Editing a nanobody against bacterial ribonuclease HII

The target is a bacterial ribonuclease HII: MVKKYIIVGVDEAGRGPLAGPVVAAAVIIKEDLLPAYINDSKRLSRDRREKLYLIIKDKASEYGVGIVSPKEIDMINIHNANLLAMKKACESIKGDKKHIFYIDGIFPPKIEGIVKCIKHGDALIPVVSAASIIAKVTRDKIMEDIDKDYPMYNFKNNKGYPTKEHISCLEKYGPCEHHRKTFKPILQL

The starting nanobody, numbered sequentially rather than by an antibody scheme, is: QVQLQESGGGLVQPGSSLRLSCAASGFTFSDYSMHWVRQAPGKGPEWVSIINRNSKFINYATSVKGRFSISRDNPSKTLYLQMNSLRPEDSAVYYCARQINSGAVSLEELMDKDYRGQGTQVTVSS

Folding the sequences together gives this model.
Amino acid sequence: MVKKYIIVGVDEAGRGPLAGPVVAAAVIIKEDLLPAYINDSKRLSRDRREKLYLIIKDKASEYGVGIVSPKEIDMINIHNANLLAMKKACESIKGDKKHIFYIDGIFPPKIEGIVKCIKHGDALIPVVSAASIIAKVTRDKIMEDIDKDYPMYNFKNNKGYPTKEHISCLEKYGPCEHHRKTFKPILQL
Amino acid sequence: QVQLQESGGGLVQPGSSLRLSCAASGFTFSDYSMHWVRQAPGKGPEWVSIINRNSKFINYATSVKGRFSISRDNPSKTLYLQMNSLRPEDSAVYYCARQINSGAVSLEELMDKDYRGQGTQVTVSS
């Protein structure tokens, strides 16, 4: 019999922020269940992204999420933390099926199965775009929850990215437990 | 209706201690970060301290660090400021204030009546 491979899309969110985790997602979903505009995922409004998130969660055959904390990022650096998040997400995909993992980017995580890194895969491959949406919305919800305990940094809006306001808050209040202490703006405080 | 009521002020000598209390009602106290601010006569307001809702984040103005201690008791809906080694320059009306919005909160916002109580007078006479 011809071997039947299940395509898994993989992407991450949160490499650039000064605070919060890096989050990766691995998604199995039939392409015809995805709207055509998913390939423009970086240009989606918040409302459209939230709606796609719900559609993907409902329609996906399977999906997984990997989360790596700011403390772990500080211990192993952002590059290895991103690969670890992807590994966690991919390994949460169950079963004895043969998988082909389409990874957004150029560096593969160390996982079992066939791994194909696709530069700009979130723009080219619908299932990778779906993974990017799951990763992004999952991370945004985590940052909104952190904002409830630490409202002084405005994580609800900046998602931990180094806006002028976020940098000003770091100068005024110092970093909190969710900040990546090894990232240059924070390390130089 | 949101209410914050400060108490515990008074007239004391330099080097004395005072403990201020702030009783909260009309909102879910445990959901909000809280501040102390103070204003001396003829001076602009001065930020004193912040505590987040679970007390895991606390910070102070440089002028009071090491002498003042902020705390909260969420079950009793009360914010505290322990003031030790008081100096004449600590003389002010002290207000507790609720941080309503995310982000950097200006002193103008914290001094807004919707954010703060009526204050308690602390006078440290030399």

Every structure and change in binding described here is a computational prediction, and none has been observed in an experiment.

1. Q: What does S33V do in the binder's CDR1? A: It is predicted to be advantageous. S33 rests against target P151, while valine touches both P151 and its neighbour M152. Elsewhere, the backbone of binder V105 gains a hydrogen bond to target K172. Proline and methionine offer a nonpolar surface, which probably suits a small hydrophobic side chain better than a hydroxyl. This mutant becomes the current lead.

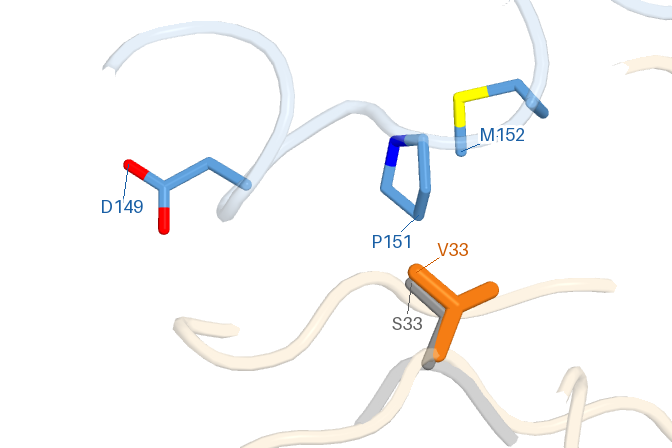
S33V is shown with the old side chain in gray, the new one in orange, and target D149, P151 and M152 in blue. The close-ups each come from a single predicted structure, whose polar contacts are dashed; the text counts only contacts that most of the models share.

2. Q: How does S102L, in CDR3, compare with the current lead? A: This edit is predicted to be severely damaging. S102 hydrogen-bonds to target D147 and lies against P151 and N154. The leucine mutant cannot be placed reliably on the target, so its contacts are unknown. Losing the hydroxyl and adding bulk are both plausible causes.

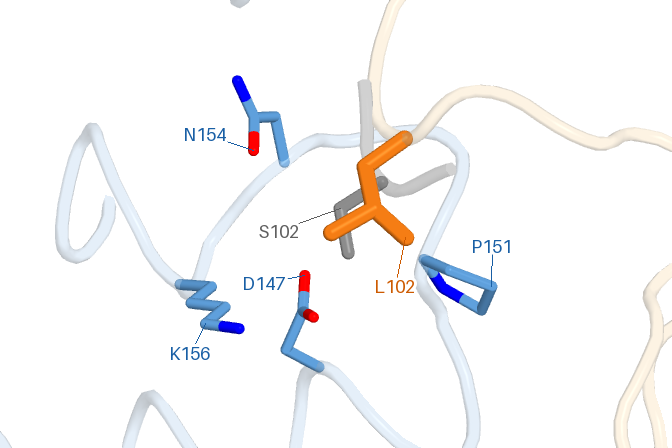
S102L is shown with target D147, P151, N154 and K156.

3. Q: What if I50Y puts an aromatic ring into CDR2? A: The prediction is that it is very damaging. I50 sits against target M152 and Y173, and with tyrosine there is no dependable model of the complex. The space beside these two target side chains may fit isoleucine but leave too little room for a rigid ring with a polar tip.

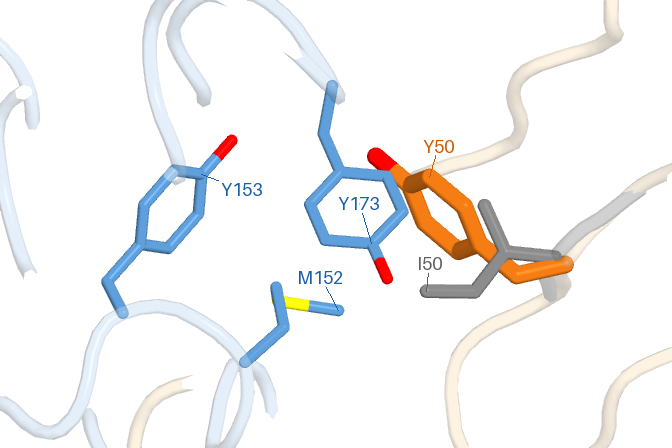
I50Y is laid onto the earlier design's pose, beside target M152, Y153 and Y173.

4. Q: What comes of Q99Y in CDR3? A: It is predicted to be damaging. Q99 only grazes target P151 and M152, whereas tyrosine settles against both. These contacts do not explain the result, and they show that touching more of the target need not improve a design.

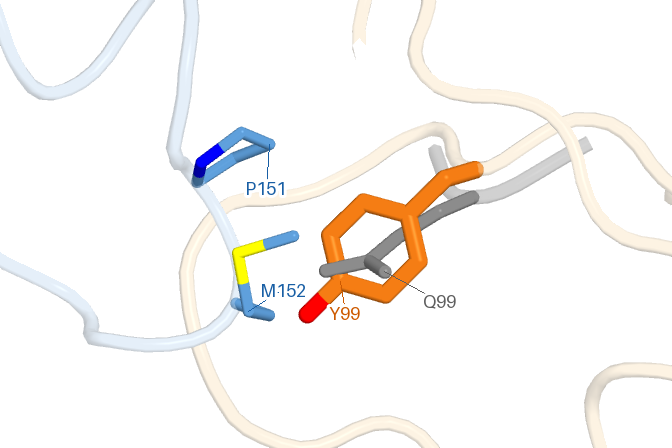
Q99Y appears next to target P151 and M152.

5. Q: R53K exchanges one positive residue for another in CDR2, with what effect? A: The exchange is predicted to be highly damaging. R53 lies along target K148 and D149 and forms a salt bridge with D149, while the lysine mutant has no convincing bound arrangement. Charge alone seems insufficient. Arginine's flat guanidinium group may supply a reach and bonding geometry that lysine's amine cannot.

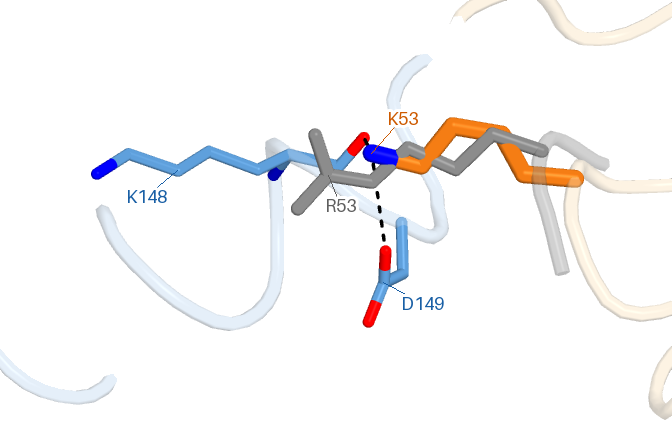
R53K is shown with target K148 and D149.

6. Q: And if R53D reverses the charge? A: That is predicted to be severely damaging too. The model gives no trustworthy placement for this mutant. Aspartate cannot replace arginine's salt bridge to target D149, and it would probably bring two negative charges close together.

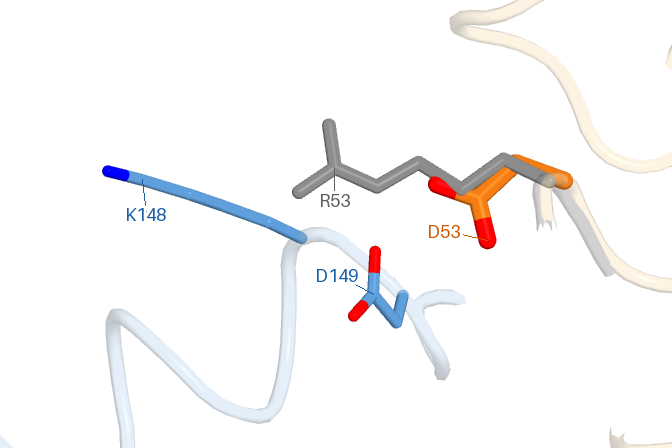
R53D appears beside target K148 and D149.

7. Q: How does a neutral, polar side chain fare there, in R53N? A: It is predicted to be damaging, though less so than lysine or aspartate. N53 hydrogen-bonds to the backbone of target K148 and still touches D149, but the salt bridge is gone. Binder H35 and Q99 gain contact with target Y173 and M152, respectively. The amide may preserve part of arginine's role, but the current lead keeps R53.

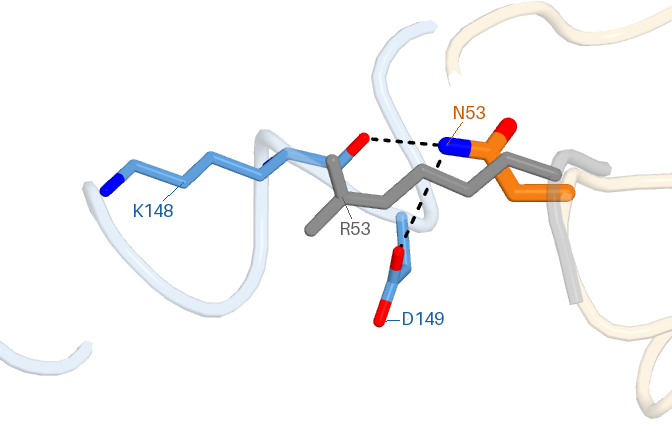
R53N is drawn with target K148 and D149.

8. Q: What happens with F57M, further along CDR2? A: This mutant is predicted to be damaging. F57 covers a largely hydrophobic patch formed by target Y150, M152, Y173 and C176. With methionine, the binder's position becomes uncertain. Methionine is also nonpolar, so its shape or greater flexibility may be the difficulty.

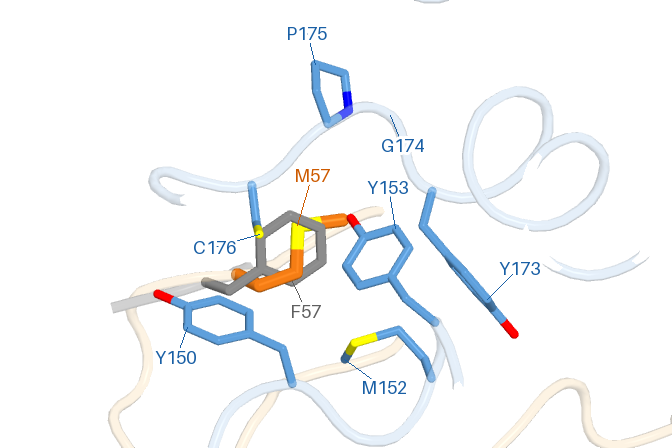
F57M is shown among target Y150, M152, Y153, Y173 and C176.

9. Q: Back in CDR3, what does Q99F do? A: Like tyrosine, phenylalanine is predicted to be damaging here. Glutamine's light brush with target P151 and M152 gives way to a complex that cannot be modelled with confidence. Since both rings do worse, aromatic bulk is a likelier problem than tyrosine's hydroxyl.

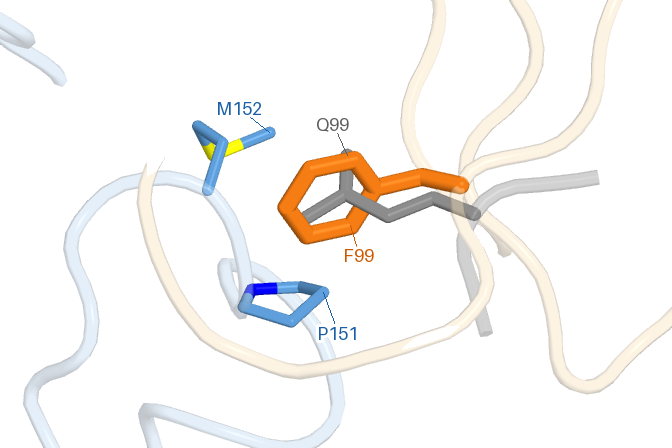
Q99F is drawn beside target P151 and M152.

10. Q: What follows when F57Y adds a hydroxyl to the ring? A: The addition is predicted to be very damaging. Phenylalanine contacts target Y150, M152, Y173 and C176, but no reliable binding mode emerges for tyrosine. One possible reason is that the hydroxyl would be crowded into this patch without a good hydrogen-bond partner.

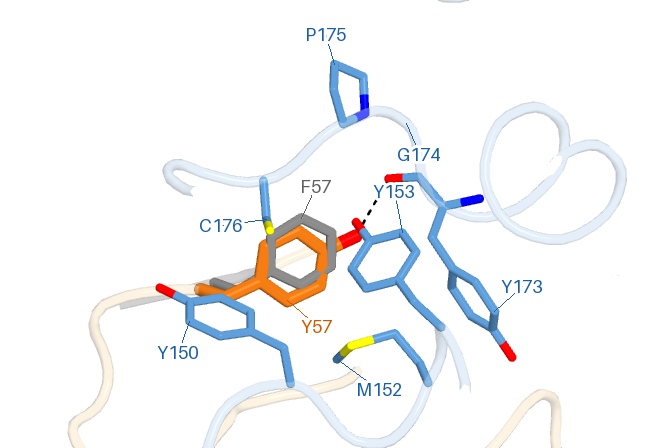
F57Y appears with target Y150, M152, Y153, Y173 and C176.

11. Q: How does the design respond to V33R in CDR1? A: Arginine is predicted to be highly damaging. V33 fits against target P151 and M152, and the mutant's placement is too uncertain to assign contacts. A long, charged side chain probably suits this nonpolar spot poorly, in keeping with valine's advantage over serine.

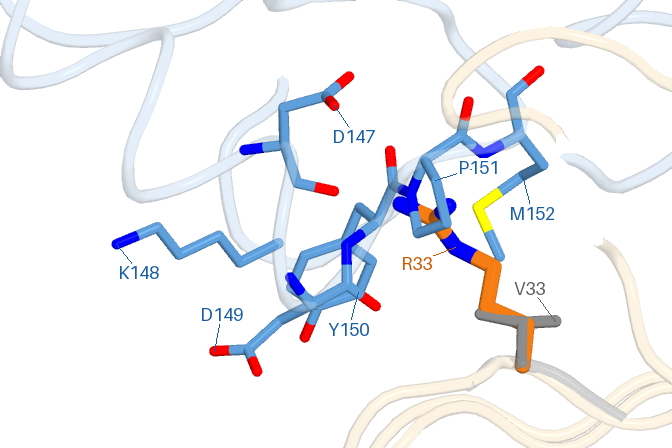
V33R is laid onto the earlier design's pose, near target D147 through M152.

12. Q: What about F57L, which trades the ring for a branched chain? A: The trade is predicted to be advantageous. Leucine keeps target Y150 and M152, gives up Y173 and C176, and reaches Y153. Binder K56 gains a salt bridge with target E177, and binder N52 and N59 now touch target Y150 and Y173, respectively, although binder V105 loses its hydrogen bond to target K172. A more compact side chain may let CDR2 seat itself better. The current lead now carries S33V/F57L.

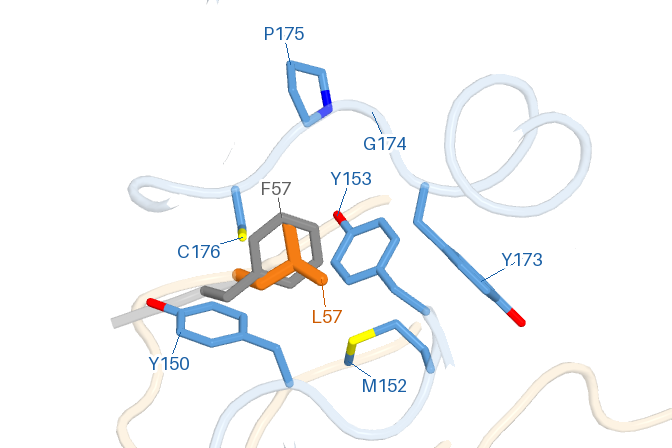
F57L is drawn among target Y150, M152, Y153, Y173 and C176.

13. Q: What is the effect of S106P in CDR3? A: It is predicted to be damaging. Neither serine nor proline makes lasting contact with the target, and binder V105 even regains its backbone hydrogen bond to target K172. The contacts therefore offer no explanation, though proline may restrict the loop's shape unfavorably.

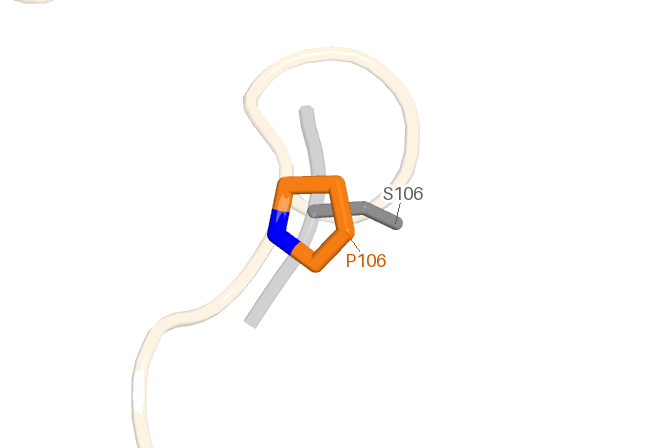
S106P is shown with no target residue near enough to be drawn.

14. Q: Where does N59R, in CDR2, take the design? A: This edit is predicted to be advantageous. Like asparagine, arginine leans on target Y173 and hydrogen-bonds to its backbone, but it also bonds to the backbone of target P175. Its length and multiple donors probably suit the carbonyls of this loop. The gain comes despite lost packing between binder I50 and target M152, and between binder N52 and target Y150. N59R joins the current lead.

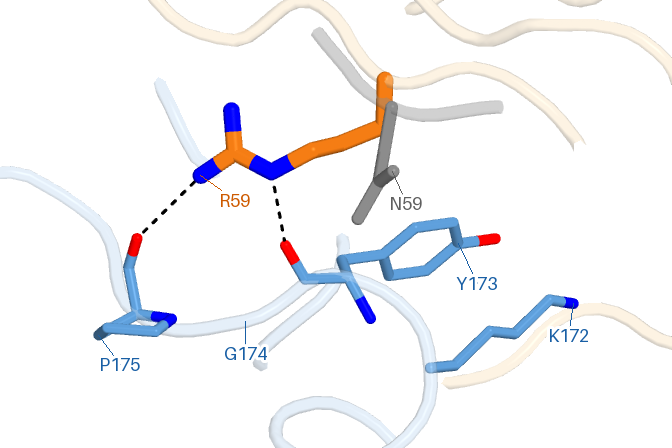
N59R appears beside target K172, Y173, G174 and P175.

15. Q: What if L57I swaps leucine for its isomer? A: The swap is predicted to be severely damaging. Isoleucine still touches target Y150 and M152, but meets C176 in place of Y153. Binder N54 loses a hydrogen bond to target D149, while binder W47 and N52 gain contact with target K172 and M152, respectively. Branching closer to the backbone may shift how CDR2 sits, which suggests that shape matters here as well as hydrophobicity.

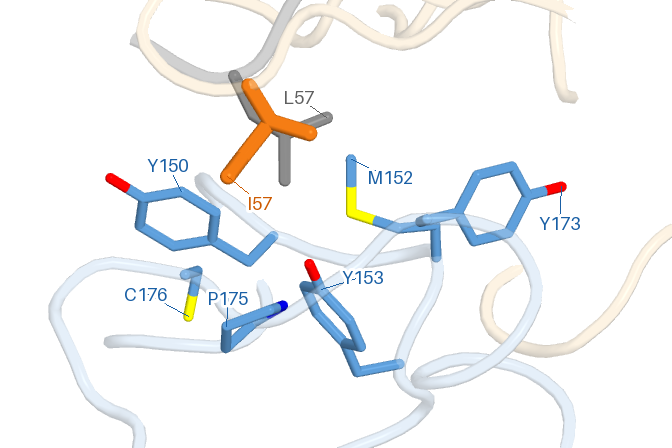
L57I is shown with target Y150, M152, Y153, Y173, P175 and C176.

16. Q: How does A104L fare in CDR3? A: Leucine is predicted to be advantageous. The backbone hydrogen bond to target E165 remains, while packing moves from E165 to target C169 and Y173. Binder I50 also recovers its contact with target M152. The longer side chain appears to reach a hydrophobic surface beyond alanine's range, and the edit is carried into the current lead.

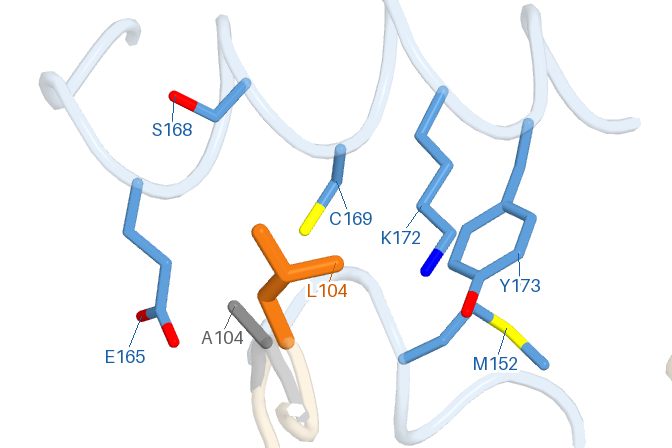
A104L is drawn with target M152, E165, S168, C169, K172 and Y173.

17. Q: What does a nonpolar side chain do in R53L? A: It is predicted to be very damaging. Leucine touches target D149 and P151, but makes neither arginine's salt bridge with D149 nor its hydrogen bond to the K148 backbone. Binder L104 also loses contact with target Y173. Nonpolar packing seems a poor substitute for polar bonds beside a charged aspartate, and the current lead stays as it is.

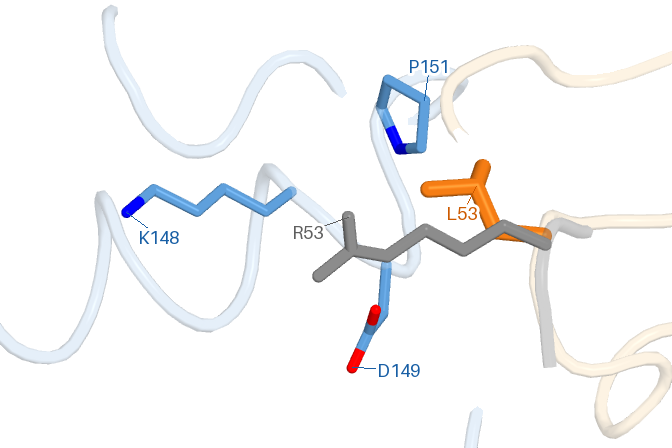
R53L appears with target K148, D149 and P151.

The best design overall carries S33V/F57L/N59R/A104L. Together these edits are predicted to be highly advantageous relative to the start, and the interface is modelled with confidence.

Its sequence is: QVQLQESGGGLVQPGSSLRLSCAASGFTFSDYVMHWVRQAPGKGPEWVSIINRNSKLIRYATSVKGRFSISRDNPSKTLYLQMNSLRPEDSAVYYCARQINSGLVSLEELMDKDYRGQGTQVTVSS

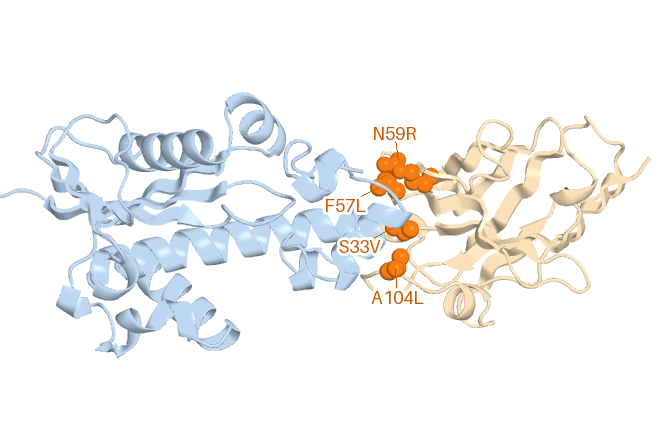
The whole final complex is shown with the target in pale blue, the binder in pale orange and the side chains that differ from the start as orange spheres.

So what does this target want from a binder? The predictions favor compact aliphatic side chains over the surface around target P151, M152 and Y173. Binder V33 covers target P151 and M152, binder I50 spans target M152 and Y173, and binder L104 reaches target C169 and Y173, with framework W47 resting on target K172 and Y173. At binder position 57, facing target Y150, M152 and Y153, leucine is preferred to phenylalanine, methionine, tyrosine and even isoleucine.

Around that patch, the predictions favor specific polar partners. Binder position 53 calls for arginine, paired with target D149 and the K148 backbone, and arginine at binder position 59 serves the backbone of target Y173 and P175. Binder K56 pairs with target E177, and the small hydroxyl of binder S102 with target D147. Further hydrogen bonds join binder N52 to the target's D149 backbone, and the binder's backbone at G103 and L104 to target P151 and E165, respectively.

The predictions argue against tyrosine at binder position 50, aromatic rings at 99, arginine at 33, leucine at 102, proline at 106 and every tested replacement of R53. They also advise caution with edits that look conservative, since keeping the charge at 53 or the size at 57 is not enough to preserve predicted binding.